# Shaping a minibinder against an MqsA family antitoxin

The target is a bacterial MqsA family antitoxin from a type II toxin-antitoxin system. Its binding site spans a helix, strands and loops, mixing hydrophobic and charged side chains.

Target sequence: MFKCEVCGGTEVRDEVVDEVFHVDGRYVLVEHIPATVCAQCGEMTFTRDAVEAVRQRVHGAAATRSVQLEVFAY

Starting binder, 84 residues in three helices: SIEEIERFYLYLQLKLKSFSRRHPNAKELQERLQRLIEKFEKLYKEAKENPEENEEEYEEMLEELQEEYEEIEEEMKKYKRRNQ

Backbone model:
Amino acid sequence: MFKCEVCGGTEVRDEVVDEVFHVDGRYVLVEHIPATVCAQCGEMTFTRDAVEAVRQRVHGAAATRSVQLEVFAY
Amino acid sequence: SIEEIERFYLYLQLKLKSFSRRHPNAKELQERLQRLIEKFEKLYKEAKENPEENEEEYEEMLEELQEEYEEIEEEMKKYKRRNQ
């Protein structure tokens, strides 16, 4: 049974997040990372398996596609 | 292990972004977490470049950084999402 360590809430929702990681001098976007979110307080957690899947992508998996990033100097 | 260091480094990047989104005014804690992420990055880089030299030292450093995260995590638990 789920219990949020922050607020004590017992309901969760499943969401996905897209995040850009900086690893080995590269920026890698990983889409649809599963997250468990407390429905009461919004605390977001990630499982070890989810993080390992991210690690496999950023470490050397073939990208599904590439996107362009605009670079601006301040 | 190098894999554990990298996994934690990536996990911390996820936590920083999610925490910062929910608590944009908690700058001190955001900065502590950012500095911890930088320490993990340095450790990962050193361990990767010198994998068989100083392995015991890297494991000790990993444990120290994990303890630092536990302290930061306890502080993050004091923040509640503003739902209403």

All structures and binding outcomes here are computed rather than measured. Each step mutates the working design, the best so far. Target residues are marked as such; all others are the binder's.

## E to Q at position 6

Problem: E6, in helix 1, forms a salt bridge with target R55. What does removing its charge do?

Solution: The mutation is predicted to boost binding greatly and is kept. Q6 hydrogen-bonds to and rests against target R55 and H59, suggesting that a neutral, medium-sized side chain reaching both suits this spot.

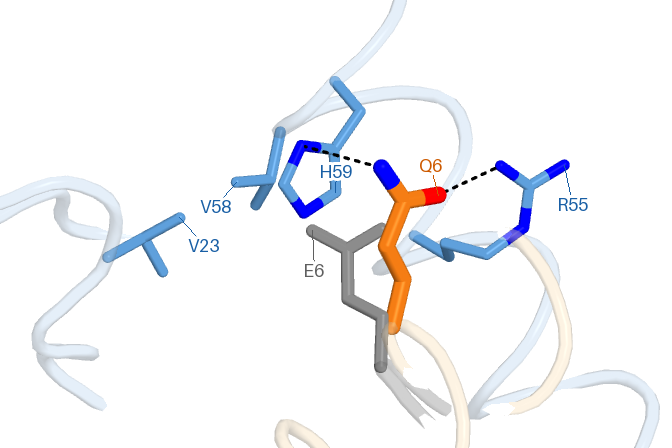
E to Q at position 6, old side chain gray and new orange, with target R55 and H59 in blue. In every panel, a dashed line is a polar contact in that particular model; some don't hold up in repeat predictions, and the text doesn't count them.

## Q to Y at position 6, R to Y at position 7

Problem: Q6 meets target R55 and H59; R7 touches target R48, V51 and R55 and pairs with target E52. How do tyrosines compare?

Solution: They are predicted to diminish binding sharply and are dropped. Both still touch the target helix, but position 6's hydrogen bonds and position 7's salt bridge vanish, as does K48's bridge to target D24. Bulk and lost charge pairing may both contribute.

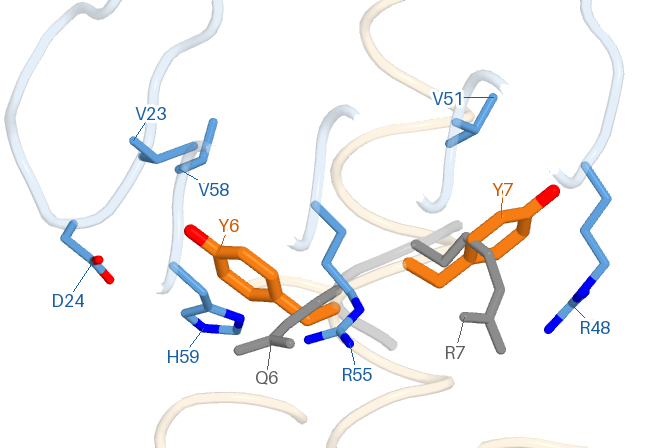
Q to Y at position 6 and R to Y at position 7, near target R48, V51, R55 and H59.

## S to Q at position 18, E to L at position 46

Problem: S18, in helix 1, grazes target M44 and F46; E46, in helix 2, has no lasting contact. What does replacing both do?

Solution: The pair is predicted to boost binding and joins the working design. Q18 lies against target M44 and F46 and hydrogen-bonds to target E19. Its reach is a plausible cause, since L46 stays off the target, but neither mutation is tested alone.

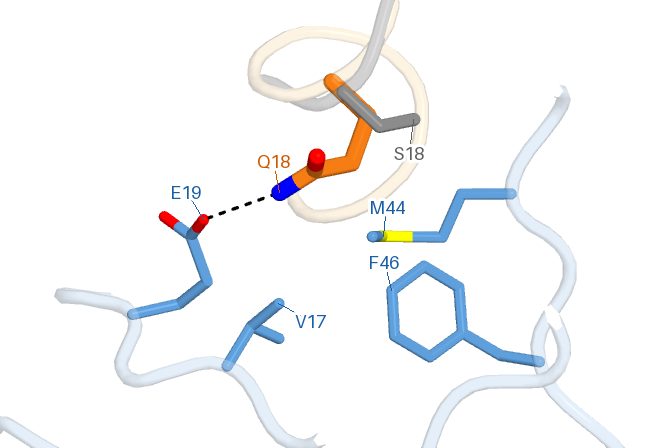
S to Q at position 18, near target E19, M44 and F46.

## K to A at position 17

Problem: K17 touches target E19 and hydrogen-bonds to the backbone of target V20. What if it is shortened?

Solution: Predicted binding holds level, and K17 stays. Alanine still touches target E19, so the lost hydrogen bond seems dispensable.

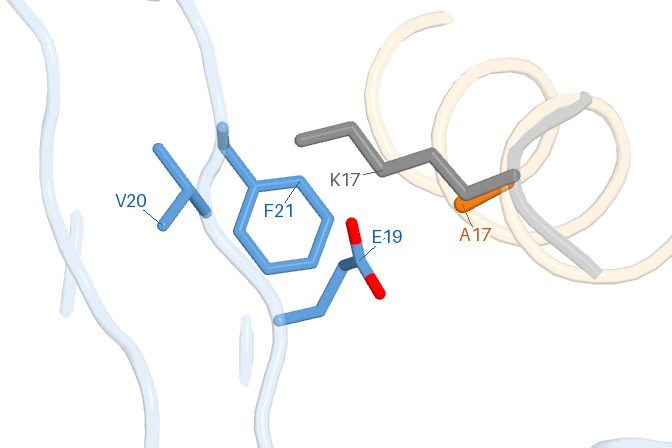
K to A at position 17, near target E19 and V20.

## Y to F at positions 9 and 11

Problem: Y9 hydrogen-bonds to the backbone of target H22, and Y11 leans on target V51. Do their hydroxyls matter?

Solution: Little change in binding is predicted, so both tyrosines remain. F9 loses the bond, while F11 preserves its contact, probably through the ring.

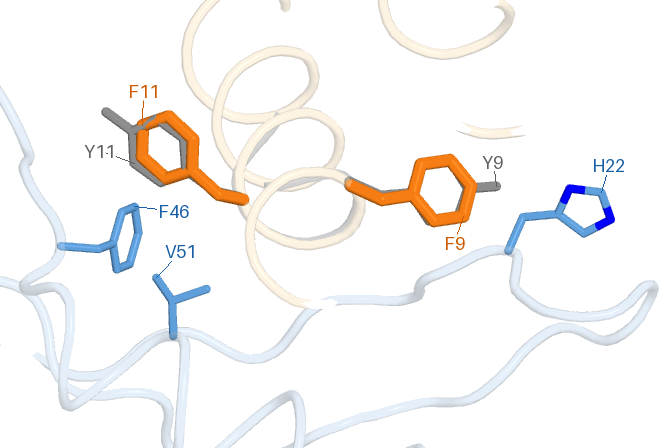
Y to F at positions 9 and 11, near target H22 and V51.

## Y to F at position 9, R to K at position 22

Problem: Y9 and R22 bond to the target backbone at H22 and C41, respectively. How do similar residues fare?

Solution: Computed binding is comparable, and neither is adopted. F9 only skims the target, while K22 bonds to the target backbone at C41 and G42, apparently standing in for arginine.

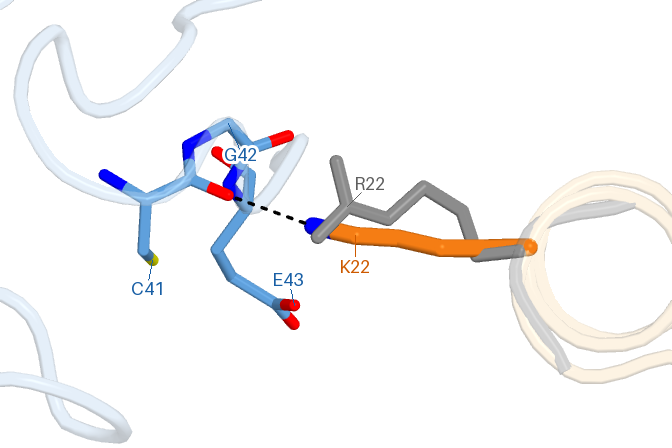
R to K at position 22, near target C41 and G42.

## L to K at position 14, K to R at position 77

Problem: L14, in helix 1, nestles against target E19, F21 and F46; K77, in helix 3, pairs with target E5. What follows from changing both?

Solution: These mutations are predicted to diminish binding greatly and are discarded. R77 retains the salt bridge, but K14 loses target F21. Placing a charge against aromatic rings is the likely cost.

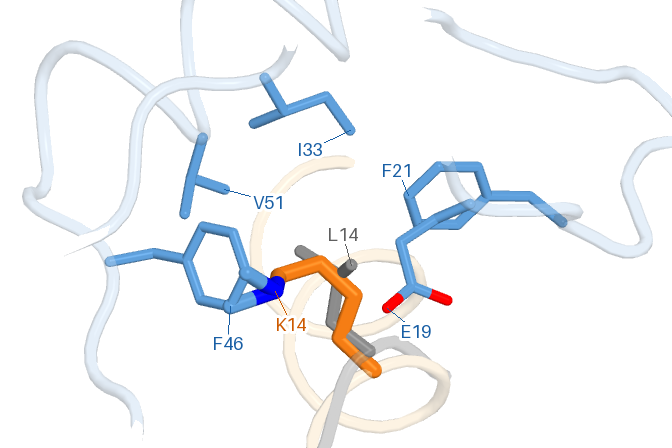
L to K at position 14, near target E19, F21 and F46.

## L to V at position 14, R to K at position 81

Problem: L14 spans target E19, F21 and F46; R81, in helix 3, contacts target V6 and the backbone of target E5. What do smaller residues do?

Solution: They are predicted to diminish binding and are set aside. V14 no longer reaches target E19, and K81 loses the backbone hydrogen bond. Either loss could matter.

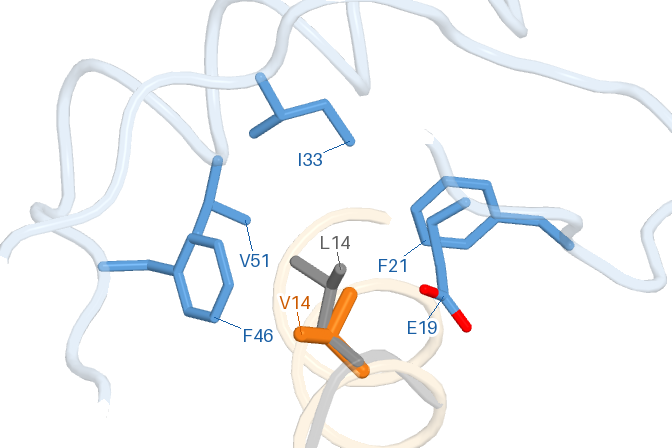
L to V at position 14, near target E19, F21 and F46.

## Q to I at position 18, E to D at position 41

Problem: Q18 contacts target E19, M44 and F46; E41, in helix 2, brushes target H22. How does this pair compare?

Solution: Predicted binding hardly moves, and the working design stands. D41 makes no regular contact. I18 covers target M44 and F46 without the hydrogen bond, suggesting that packing matters more here.

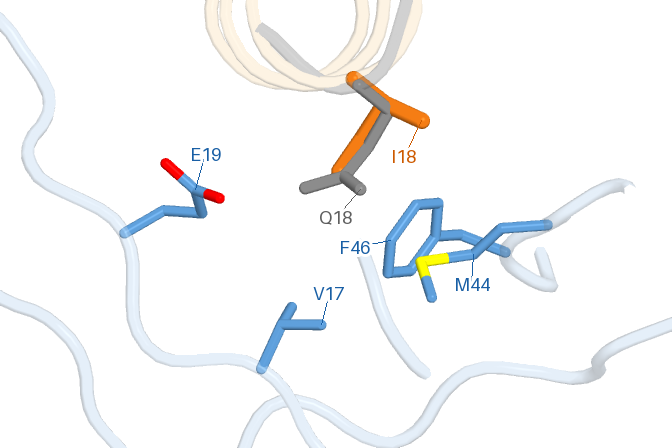
Q to I at position 18, near target M44 and F46.

## Y to I at position 11, L to S at position 14

Problem: Y11 touches target V51, and L14 touches target E19, F21 and F46. What if both shrink?

Solution: The step is predicted to diminish binding severely and is rejected. I11 keeps its contact, but S14 merely grazes target M44 and F46, probably leaving the hydrophobic patch poorly covered.

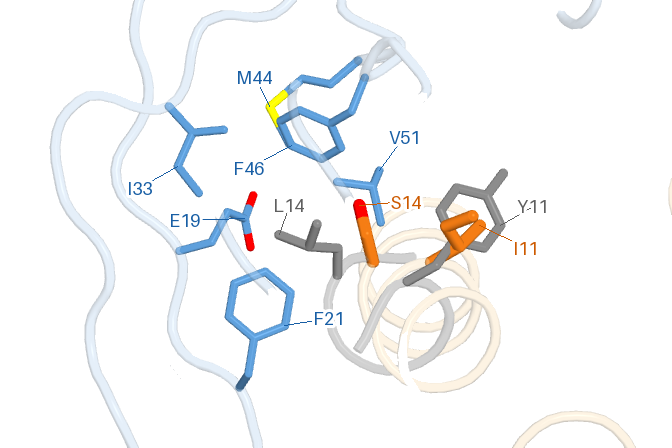
Y to I at position 11 and L to S at position 14, near target F21, F46 and V51.

## Y to F at position 9

Problem: Y9 bonds to the backbone of target H22. What does phenylalanine do on its own?

Solution: It leaves predicted binding about the same, and Y9 stays. F9 scarcely reaches target H22, so the bond appears optional.

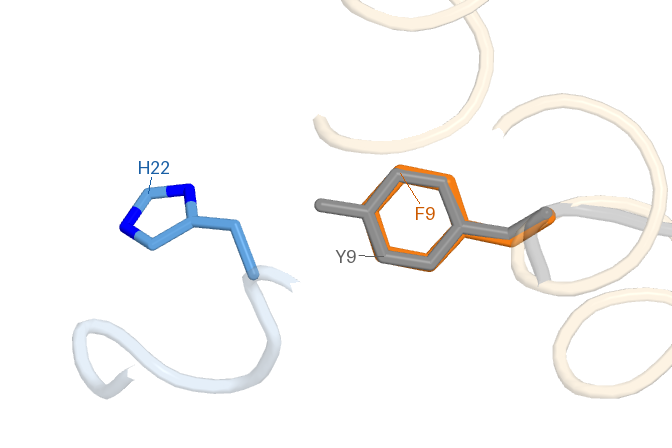
Y to F at position 9, near target H22.

## K to A at position 17, R to K at position 22

Problem: K17 and R22 bond to the target backbone at V20 and C41, respectively. What happens when both change?

Solution: No real shift in binding is predicted, and neither is kept. A17 loses its bond and K22 retains one, consistent with their earlier tolerance.

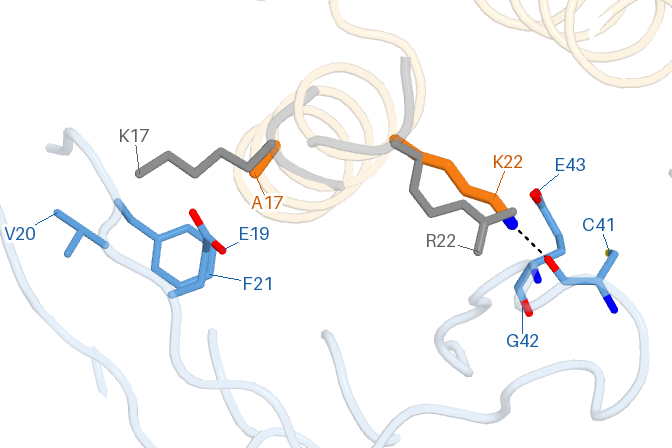
K to A at position 17 and R to K at position 22, near target V20 and C41.

## E to R at position 60

Problem: E60, in helix 3, has no lasting target contact. Does reversing its charge matter?

Solution: Modelled binding is essentially unchanged, probably because R60 also stays off the target. E60 remains.

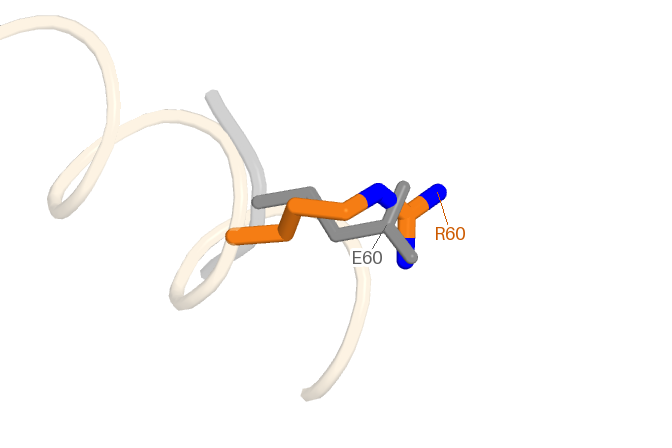
E to R at position 60, with no target residue nearby.

## N to Y at position 54

Problem: N54 sits in a loop off the interface. What does an aromatic ring do there?

Solution: Binding is predicted to stay level, so N54 stays. Tyrosine finds no target partner either.

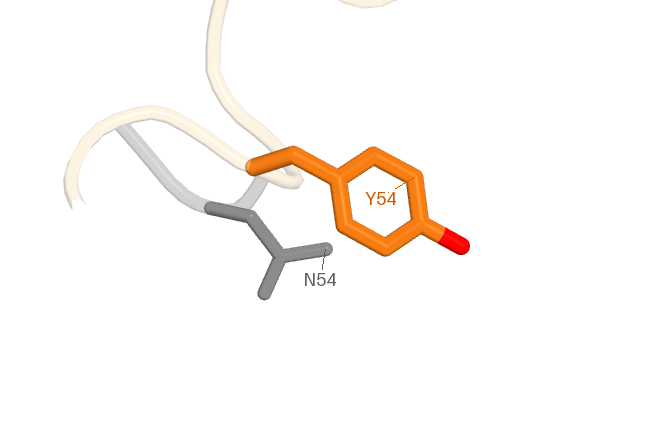
N to Y at position 54, with no target residue nearby.

## Q to L at position 6, R to K at position 22

Problem: Q6 hydrogen-bonds to target R55 and H59, and R22 to the backbone of target C41. How do leucine and lysine fare?

Solution: They roughly match the working design in predicted binding and are not adopted. K22 maintains backbone bonding. L6 rests against both target residues without hydrogen bonds, suggesting that fit suffices.

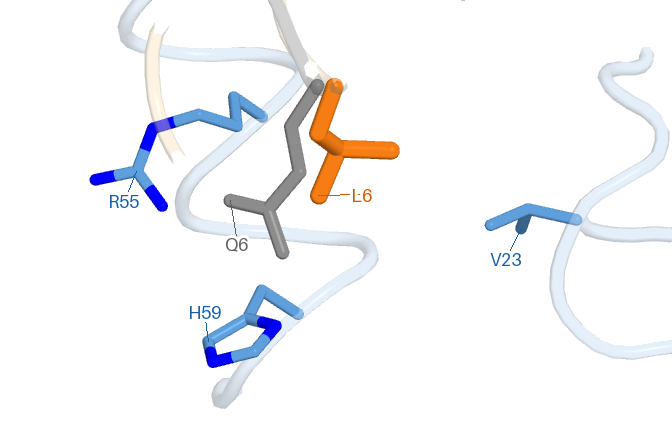
Q to L at position 6, near target R55 and H59.

## R to Y at position 7, R to N at position 22

Problem: R7 pairs with target E52, close to positively charged target R48 and R55; R22 contacts target C41 and G42. What if both become neutral?

Solution: The combination is predicted to diminish binding and is dropped. Y7 keeps the packing without the salt bridge, while N22 loses the backbone bond. R81's contacts also disappear, so several losses may contribute.

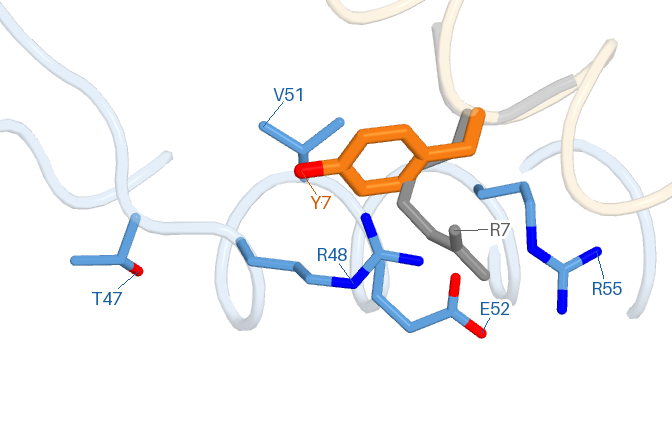
R to Y at position 7, near target R48, V51 and E52.

## L to E at position 14, Q to R at position 18

Problem: Together, L14 and Q18 cover target E19, F21, M44 and F46. How do charges behave here?

Solution: They are predicted to diminish binding steeply and are discarded. E14 loses target F21 and probably repels target E19. R18 retains only target M44, and R21's salt bridge to target E19 breaks.

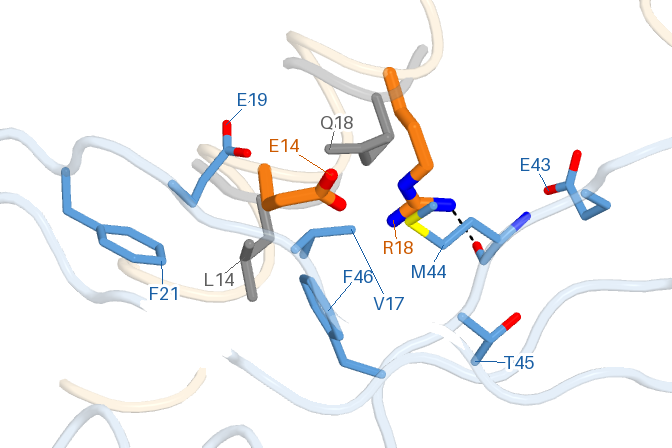
L to E at position 14 and Q to R at position 18, near target E19, F21, M44 and F46.

## R to K at position 22, E to R at position 74

Problem: R22 contacts target C41 and G42; E74, in helix 3, has no regular partner. What do these swaps do?

Solution: Predicted binding stays much the same, and neither is carried forward. K22 bonds to the backbone of both target residues, apparently replacing arginine, while R74 remains off the interface.

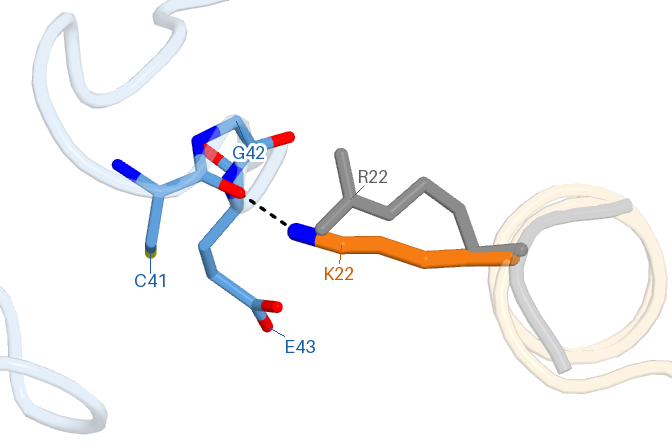
R to K at position 22, near target C41 and G42.

## What does this target want from a binder?

The best design carries E to Q at position 6, S to Q at position 18 and E to L at position 46. Together they are predicted to boost binding greatly over the start, with a confidently modelled interface.

Final sequence: SIEEIQRFYLYLQLKLKQFSRRHPNAKELQERLQRLIEKFEKLYKLAKENPEENEEEYEEMLEELQEEYEEIEEEMKKYKRRNQ

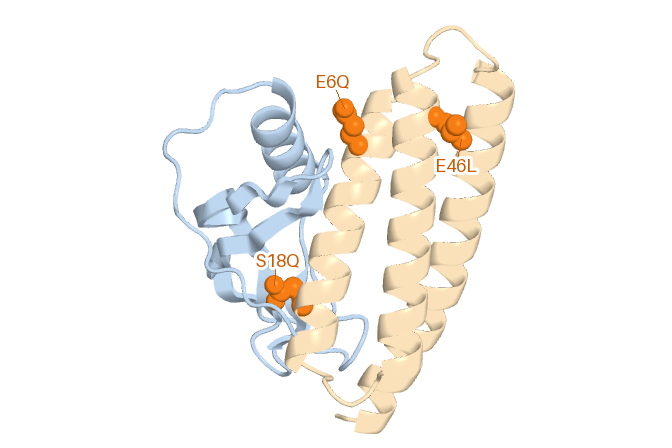
The final complex, target pale blue and binder pale orange, with mutated side chains as orange spheres.

The predictions favor an interface carried by helix 1, with L10 and L14 against target F21 and L14 also covering target F46. Position 6 suits a neutral, medium-sized residue reaching target R55 and H59, such as glutamine or leucine. Position 18 suits glutamine or isoleucine against target M44 and F46.

They also favor keeping R7 opposite target E52, arginine or lysine at position 22, and R81 beside target E5 and V6, although this evidence comes from paired mutations. Positions 9, 17, 54 and 60 tolerate the replacements tried.

The main thing to avoid is a charged or smaller residue at position 14: every step replacing that leucine, always alongside another mutation, is predicted to diminish binding. Tyrosines at positions 6 and 7 together are also strongly disfavored.